Mutating a minibinder against a DUF4269 domain-containing protein

The starting design is a 93-residue minibinder that lays its helix across strands of the target, a DUF4269 domain-containing protein from Marinifilaceae, and runs its sixth strand along a target loop. All structures and binding effects described here are computed, not measured.

Target sequence: MKTHTRFENIDYLKNGNEKQQRAYNLLTRCRVLEKLSPFDPILVGTIPINIDIESSDLDIICYCEDRDHFKKLLTAEFGHLIGFRIWATVDRPTQDTFAYFIMDGFVVEIVGKNIPTKKQVAYRNMIIENKLINQRGEAFRKRIVDLKHKGYKTEPAFRMELGLQGNSYNALLGLESEMS

Starting design: MKRKKVEYEFEVRLKYLDDDGKIVEKTFRARVTSEGVEFDDGKVYKADIMKIDPDSPDVVKLLKKFLRRVLEEDYDNILYIEIEDLPAKIKEE

Co-folded model of the target and the binder:
């Protein structure tokens, strides 16, 4: 259980639920991840692990050392799309870069950080969440989805179902060592 | 005088864990424009580039996603976010 390779590409979406299949077709037709290939892109979030709801978006994380190059590429490839915008956190330690747009009815978010994508919290949480879903089974997955329909964020929904106590940010990451 | 683009206003209900592990619940308003987000307390987050089409049904969903990301930068350990778009658009001078 050292490495999880399922999410290195999007092939797992092809025969998934309805939203997963729509995501596969869109990302493939528009070559979204190919266009981002200089930045080691990974699709993360709820759609990859089958806990999506109607409002679930496409979330893509990237590894970005050169923020100007990243911004230029995002603008060149996606700047014509409805709702396109780029912003960066300027008063935060990470100074992350975000791009948003609408494509085929999906809200798409692309985020670049100067952190390799497999080391980003978003990826690591998704791996833990996927493992929990597989270990706990379908009834557990449905309860997570029910909490998300009520407005709970994904990570807190998992904490609530697991009965985890605590006030630390990224509490699921504490399980990473126990599960390896 | 300068003119501003159409503003979108939202009511936010937020629950988070404070440093002591206590659940804190807040309700407040946020204004989102092409230039960023302004909260009731006057706090502002700037955006680099923003294009808003007020006729697109997906714009509100996009702005809610943007607003969620801004809130996640401000609040640790968010348990719950509900964002409701308010019915009136605000013109500004």
């Amino acid at each position: 259980m050292k490495t999880h390779t399922r999410f290195e590409n999007i092939d797992y979406l092809k025969n998934g639920n309805e939203k997963q299949q729509r995501a596969y077709n869109l990302l493939t037709r528009c070559r979204v991840l190919e266009k981002l290939s200089p930045f080691d892109p990974i699709l993360v979030g709820t759609i990859p692990i089958n806990i999506d709801i109607e409002s679930s978006d496409l979330d893509i994380i990237c590894y970005c050392e050169d923020r100007d190059h990243f911004k230029k590429l995002l603008t060149a490839e996606f700047g014509h799309l409805i709702g396109f915008r780029i912003w960066a956190t300027v008063d935060r330690p990470t100074q992350d870069t975000f791009a948003y747009f609408i494509m085929d009815g999906f809200v798409v978010e692309i985020v670049g950080k100067n952190i390799p994508t497999k080391k980003q919290v978003a990826y690591r949480n998704m791996i833990i969440e996927n493992k929990l879903i597989n270990q706990r089974g379908e009834a557990f997955r449905k309860r997570i989805v029910d909490l998300k329909h009520k407005g709970y964020k994904t990570e807190p929904a998992f904490r609530m179902e697991l009965g985890l106590q605590g006030n630390s940010y990224n509490a699921l990451l504490g399980l990473e060592s126990e599960m390896s | 005088m300068k003119r501003k683009k159409v503003e979108y206003e939202f009511e936010v209900r937020l629950k988070y864990l404070d440093d002591d592990g206590k659940i804190v619940e807040k309700t407040f308003r946020a204004r989102v424009t092409s230039e960023g987000v302004e909260f009731d307390d006057g706090k502002v987050y700037k955006a680099d580039i923003m294009k808003i089409d007020p006729d697109s049904p997906d714009v509100v969903k996009l702005l809610k996603k943007f607003l969620r990301r801004v809130l996640e930068e401000d609040y640790d350990n968010i348990l719950y976010i509900e964002i409701e778009d308010l019915p009136a658009k605000i013109k500004e001078e």

On the binder's helix, Leu62 and Phe66 rest against target Tyr100, while Lys61, Lys65 and Arg69 pair with acidic target residues. Mutations always refer to the binder, and each mutant is built on and compared with the current lead, initially this design.

1. Q: Will the target be bound less tightly after D58T/N77S/L79Y? A: No, about equally tightly, by prediction. Binder Thr58 keeps the aspartate's contact with target Ile102, while Ser77 gives up a hydrogen bond to the backbone of target Asn167. Binder Tyr79 still meets target Pro156 and adds Tyr152, but loses the backbone pairing with target Lys153. Gains and losses may cancel, and the mutations are not kept.

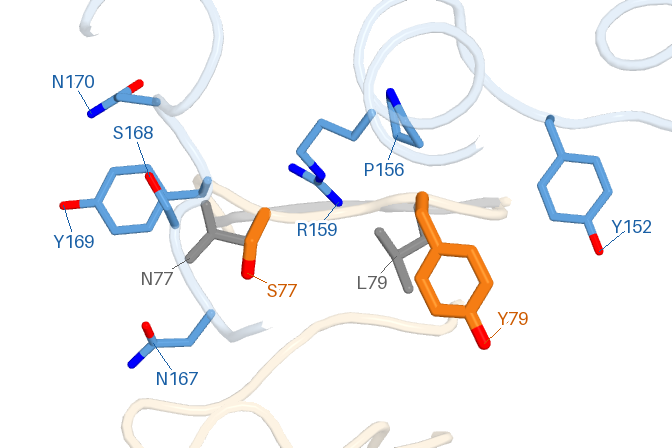
L79Y and N77S near target Tyr152, Pro156, Asn167 and Tyr169, with old side chains gray, new ones orange and target residues blue. Here and below, any dashes link polar atoms that lie close in one sampled model; the text follows the consensus of the predictions, so the two can differ.

2. Q: With I49F/R69K/V70I, is binding to the target tightened or loosened? A: Loosened, by the look of the prediction. In the current lead, Arg69 lies against target Phe98 and forms a salt bridge with Glu109, while binder Ile49 and Val70 make little or no contact. The mutant cannot be placed reliably and is dropped. Lysine may lack arginine's reach and flat packing surface, but no mutation is tested alone.

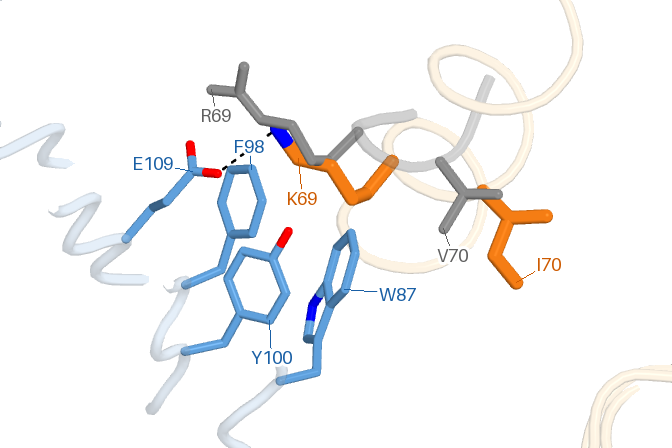
R69K and V70I with target Trp87, Phe98, Tyr100 and Glu109.

3. Q: Good or bad for binding: L17G/K65L/R69Q? A: Bad, the modelling suggests, so the current lead stays. Binder Lys65 and Arg69 supply salt bridges to target Asp57, Asp59 and Glu109, whereas binder Leu17 only grazes the target. No dependable bound arrangement emerges for the mutant. Removing positive charge opposite an acidic patch is a plausible cause, though glycine could also destabilize the binder's first strand.

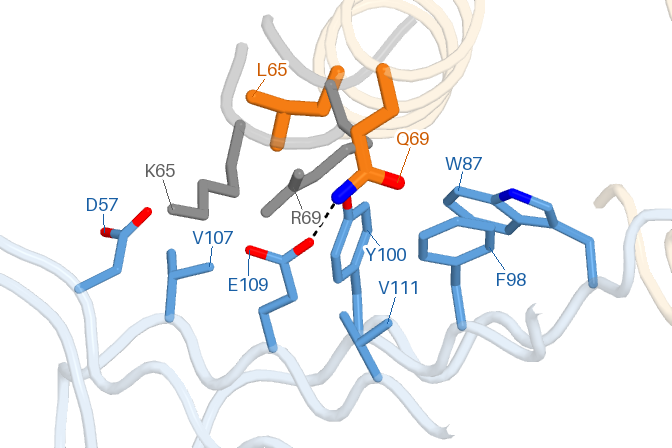
R69Q and K65L with target Asp57, Phe98, Tyr100 and Glu109.

4. Q: What does L63W/D76W/N77W do to binding? A: It is predicted to impair binding and is set aside. Beforehand, binder Leu63 brushes target Arg85, binder Asp76 has no lasting partner, and binder Asn77 hydrogen-bonds to target Asn167. The mutant's placement is uncertain. Three bulky tryptophans may be hard to accommodate, but their separate effects are unknown.

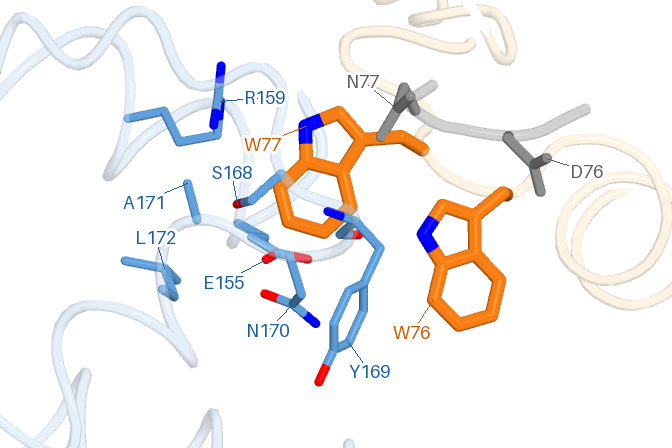
N77W and D76W near target Glu155, Arg159 and Tyr169.

5. Q: Does the binder bind the target better with E72G? A: No, worse, as computed, and the mutation is discarded. Binder Glu72 lies against target Lys153 and pairs with its charge. Glycine has no side chain to do either, and it tends to weaken helices. Either effect could explain why the mutant finds no clear position on the target.

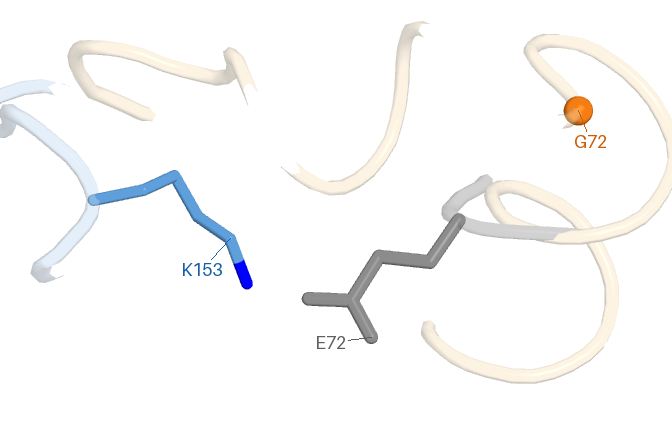
E72G laid onto the earlier design's pose, beside target Lys153.

6. Q: Is the D58E mutant an improvement over the current lead for binding the target? A: No, it is a predicted step backward, so Asp58 stays. That binder residue touches target Ile102, and no trustworthy complex emerges with glutamate in its place. Since threonine is tolerated in the first mutant, the site may prefer a short side chain, charged or not.

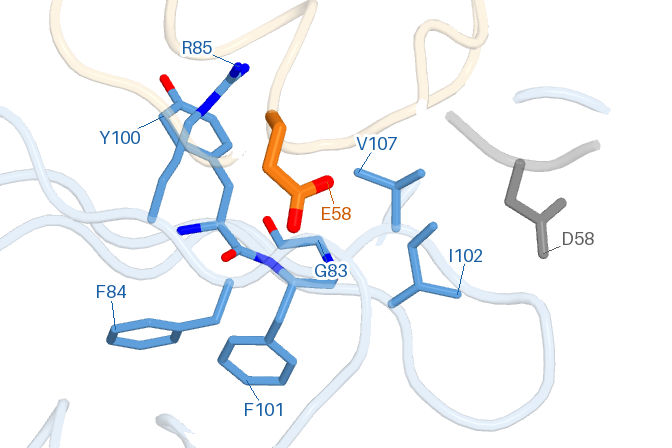
D58E laid onto the earlier design's pose, near target Gly83, Ile102 and Val107.

7. Q: Will the target be bound less tightly after L62V? A: No, more tightly, according to the prediction. Binder Leu62 contacts target Gly83, Tyr100 and Val107; valine keeps Gly83 and Val107 and trades Tyr100 for Phe101 and Ile102. The shorter hydrophobic side chain may let the helix settle more snugly on this largely nonpolar patch. This mutant becomes the current lead.

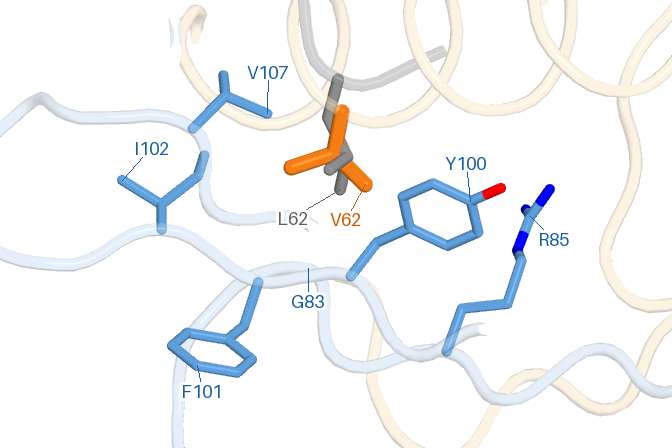
L62V among target Gly83, Tyr100, Phe101, Ile102 and Val107.

8. Q: With L79R, is binding to the target tightened or loosened? A: Greatly loosened, judging by the model, so leucine is retained. Binder Leu79 rests on target Pro156 and pairs its backbone with target Lys153, while the mutant has no reliable docking position. Tyrosine is tolerated here in the first mutant, so the trouble may be less bulk than positive charge near target Arg159.

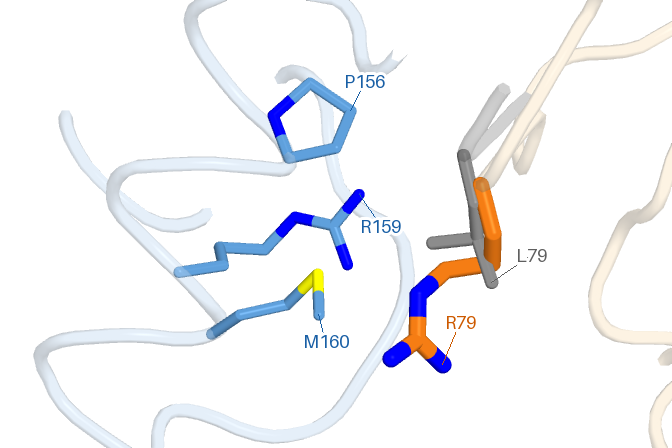
L79R with target Pro156, Arg159 and Met160.

9. Q: Good or bad for binding: F66Q? A: Good, by prediction, and it is carried forward. Like phenylalanine, binder Gln66 lies against target Arg85, Trp87 and Tyr100, but its amide also hydrogen-bonds to Arg85. Elsewhere, binder Leu63 and the backbone of Gly36 engage that arginine, and binder Asp48 meets target Ile86. A side chain that both packs and hydrogen-bonds seems to suit this partly polar surface.

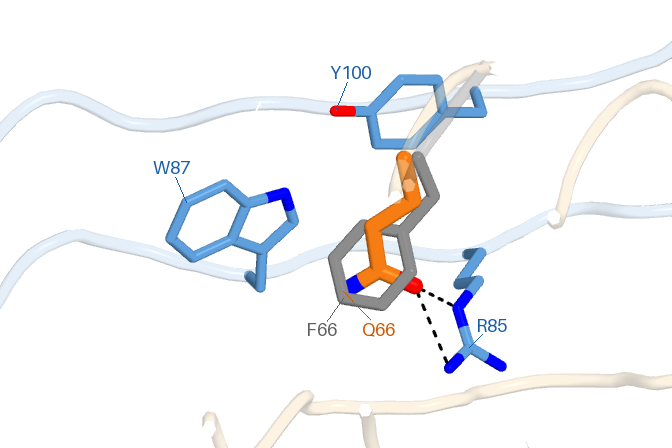
F66Q with target Arg85, Trp87 and Tyr100.

10. Q: What does G21S do to binding? A: It leaves predicted binding essentially unchanged and is not adopted. Binder Gly21 has no consistent contact, and serine merely skims target Gly166. Binder Met50 shifts from target Phe84 to Arg85, which binder Ile49 leaves. Position 21 is probably too peripheral for this small change to matter.

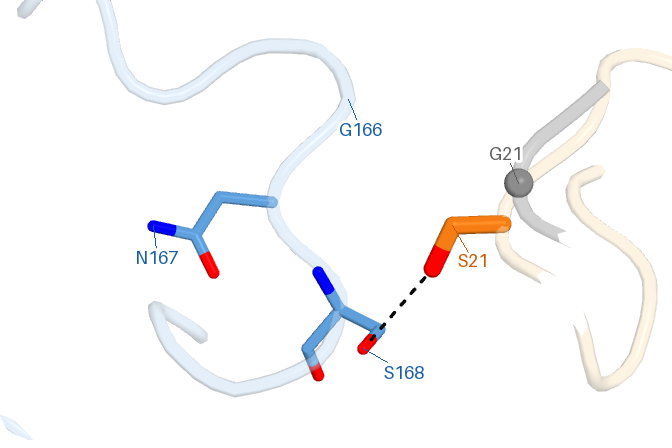
G21S near target Gly166, Asn167 and Ser168.

11. Q: Does the binder bind the target better with K15R? A: No, about the same in the model, so the current lead stands. Binder Lys15 has no stable target partner, and arginine only just reaches target Tyr152. Packing between binder Asp48 and target Ile86 is lost. Keeping the same charge at the rim appears to change little.

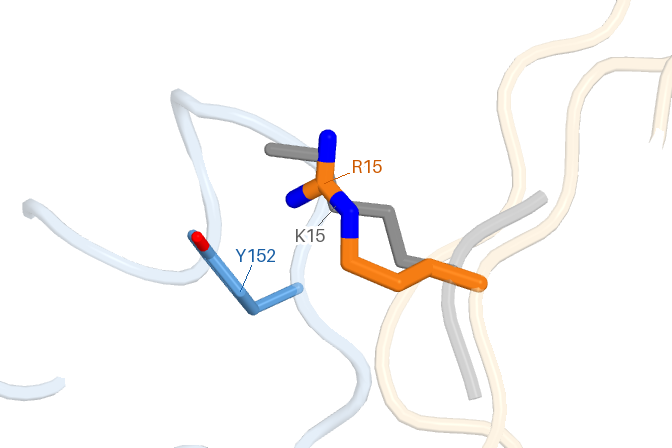
K15R beside target Tyr152.

12. Q: Is the E73Y/N77D/Y80F mutant an improvement over the current lead for binding the target? A: Yes, a predicted improvement, and all three mutations are kept. Binder Tyr73 gives up the salt bridge that Glu73 by now makes with target Arg92, but keeps the backbone hydrogen bond to it. The tyrosine nestles among target Trp87, Thr89, Arg92 and Phe98 and hydrogen-bonds to Asp96. Binder Asp77 replaces faint loop contacts with a salt bridge to target Arg159, despite the like charge of target Glu155 nearby. Binder Phe80 retains target Gly151 and Tyr152 and adds Lys150. Any of these changes could contribute.

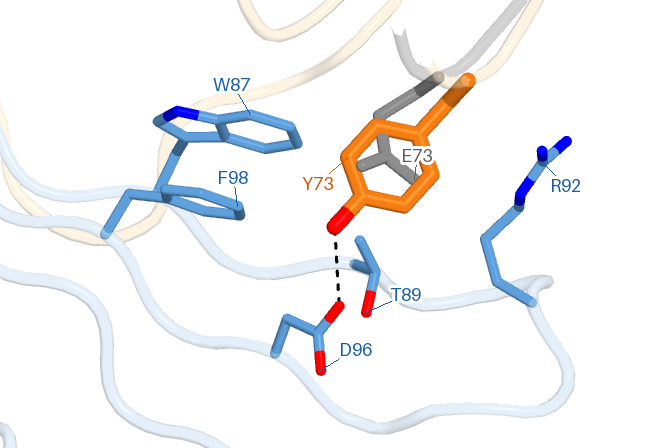
E73Y among target Trp87, Thr89, Arg92, Asp96 and Phe98.

13. Q: Will the target be bound less tightly after K46P/A47T/L63F? A: No, tighter binding is expected, and this becomes the current lead. Binder positions 46 and 47 touch the target only lightly before and after, and Phe63 leans on target Arg85 as leucine does. These contacts do not explain the gain. It may be indirect, since binder Asp48 and Asp77 acquire hydrogen bonds to the backbones of target Ala88 and Tyr169, respectively.

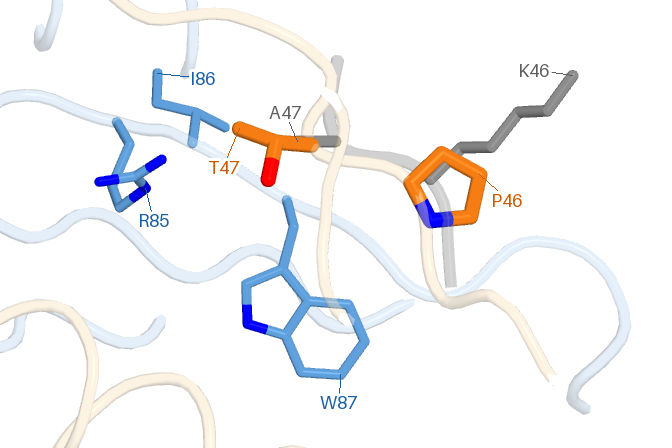
A47T and K46P near target Arg85, Ile86 and Trp87.

14. Q: With D48K, is binding to the target tightened or loosened? A: Sharply loosened, going by the prediction, so aspartate stays. Binder Asp48 forms a salt bridge with target Lys71, contacts Trp87 and hydrogen-bonds to the Ala88 backbone. Lysine preserves the backbone pairing with target Ile86 but loses those other interactions. Turning attraction to target Lys71 into repulsion probably adds to the cost.

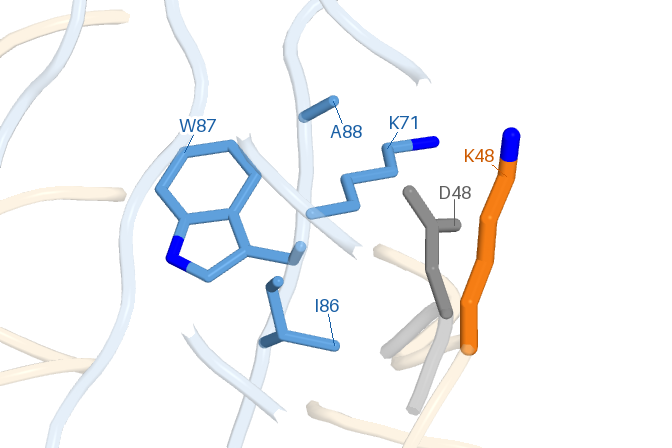
D48K with target Lys71, Ile86, Trp87 and Ala88.

15. Q: Good or bad for binding: M50S? A: Very bad, as modelled, and it is not kept. Binder Met50 lies along target Arg85, whereas serine scarcely reaches that residue or Phe84. Binder Asp48 also loses its hydrogen bond to target Ala88, although binder Glu72 gains packing against target Lys153. The long nonpolar methionine may help hold its strand against the target.

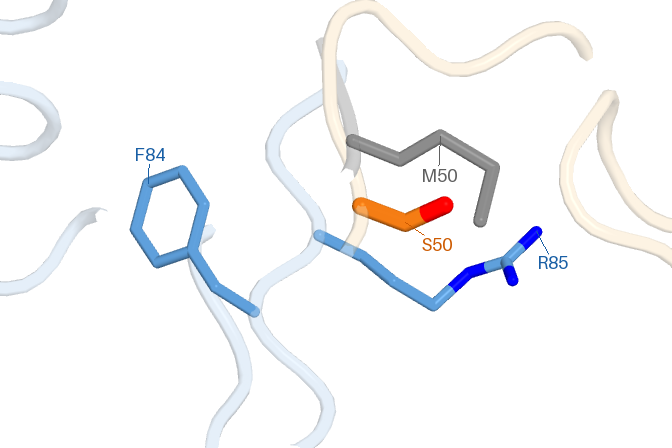
M50S beside target Phe84 and Arg85.

The best design overall is mutant 13, which carries K46P/A47T/L62V/L63F/F66Q/E73Y/N77D/Y80F. It is predicted to bind far better than the start, with a confidently modelled interface.

Final design: MKRKKVEYEFEVRLKYLDDDGKIVEKTFRARVTSEGVEFDDGKVYPTDIMKIDPDSPDVVKVFKKQLRRVLEYDYDDILFIEIEDLPAKIKEE

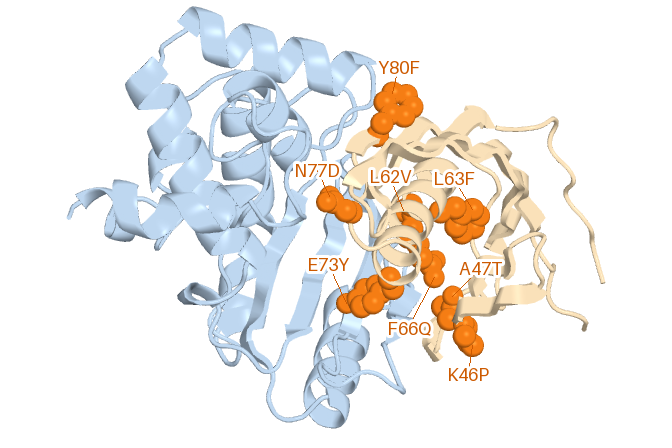
The final complex, with the target pale blue, the binder pale orange and side chains that differ from the start as orange spheres.

The predictions favor a binder helix that matches the target's strands patch by patch. It has compact, nonpolar Val62 near target Ile102, hydrogen-bonding Gln66 at target Arg85, positive Lys65 and Arg69 facing target Asp57, Asp59 and Glu109, and negative Glu72 at target Lys153. Aromatic Tyr73 and acidic Asp77 also appear to suit the interface, though they are favored only as a group with binder Phe80.

Beside the helix, the favored binder pairs its backbone with target Phe84, Ile86, Gly151 and Lys153. These stretches call for acidic Asp48 opposite target Lys71, long nonpolar Met50 on target Arg85, and an uncharged packing residue at 79 against target Pro156. The predictions argue against positive charge at binder positions 48 or 79, serine at 50, glutamate at 58 and glycine at 72. Less certainly, they also disfavor replacing the binder's Lys65 and Arg69 or adding several tryptophans at once.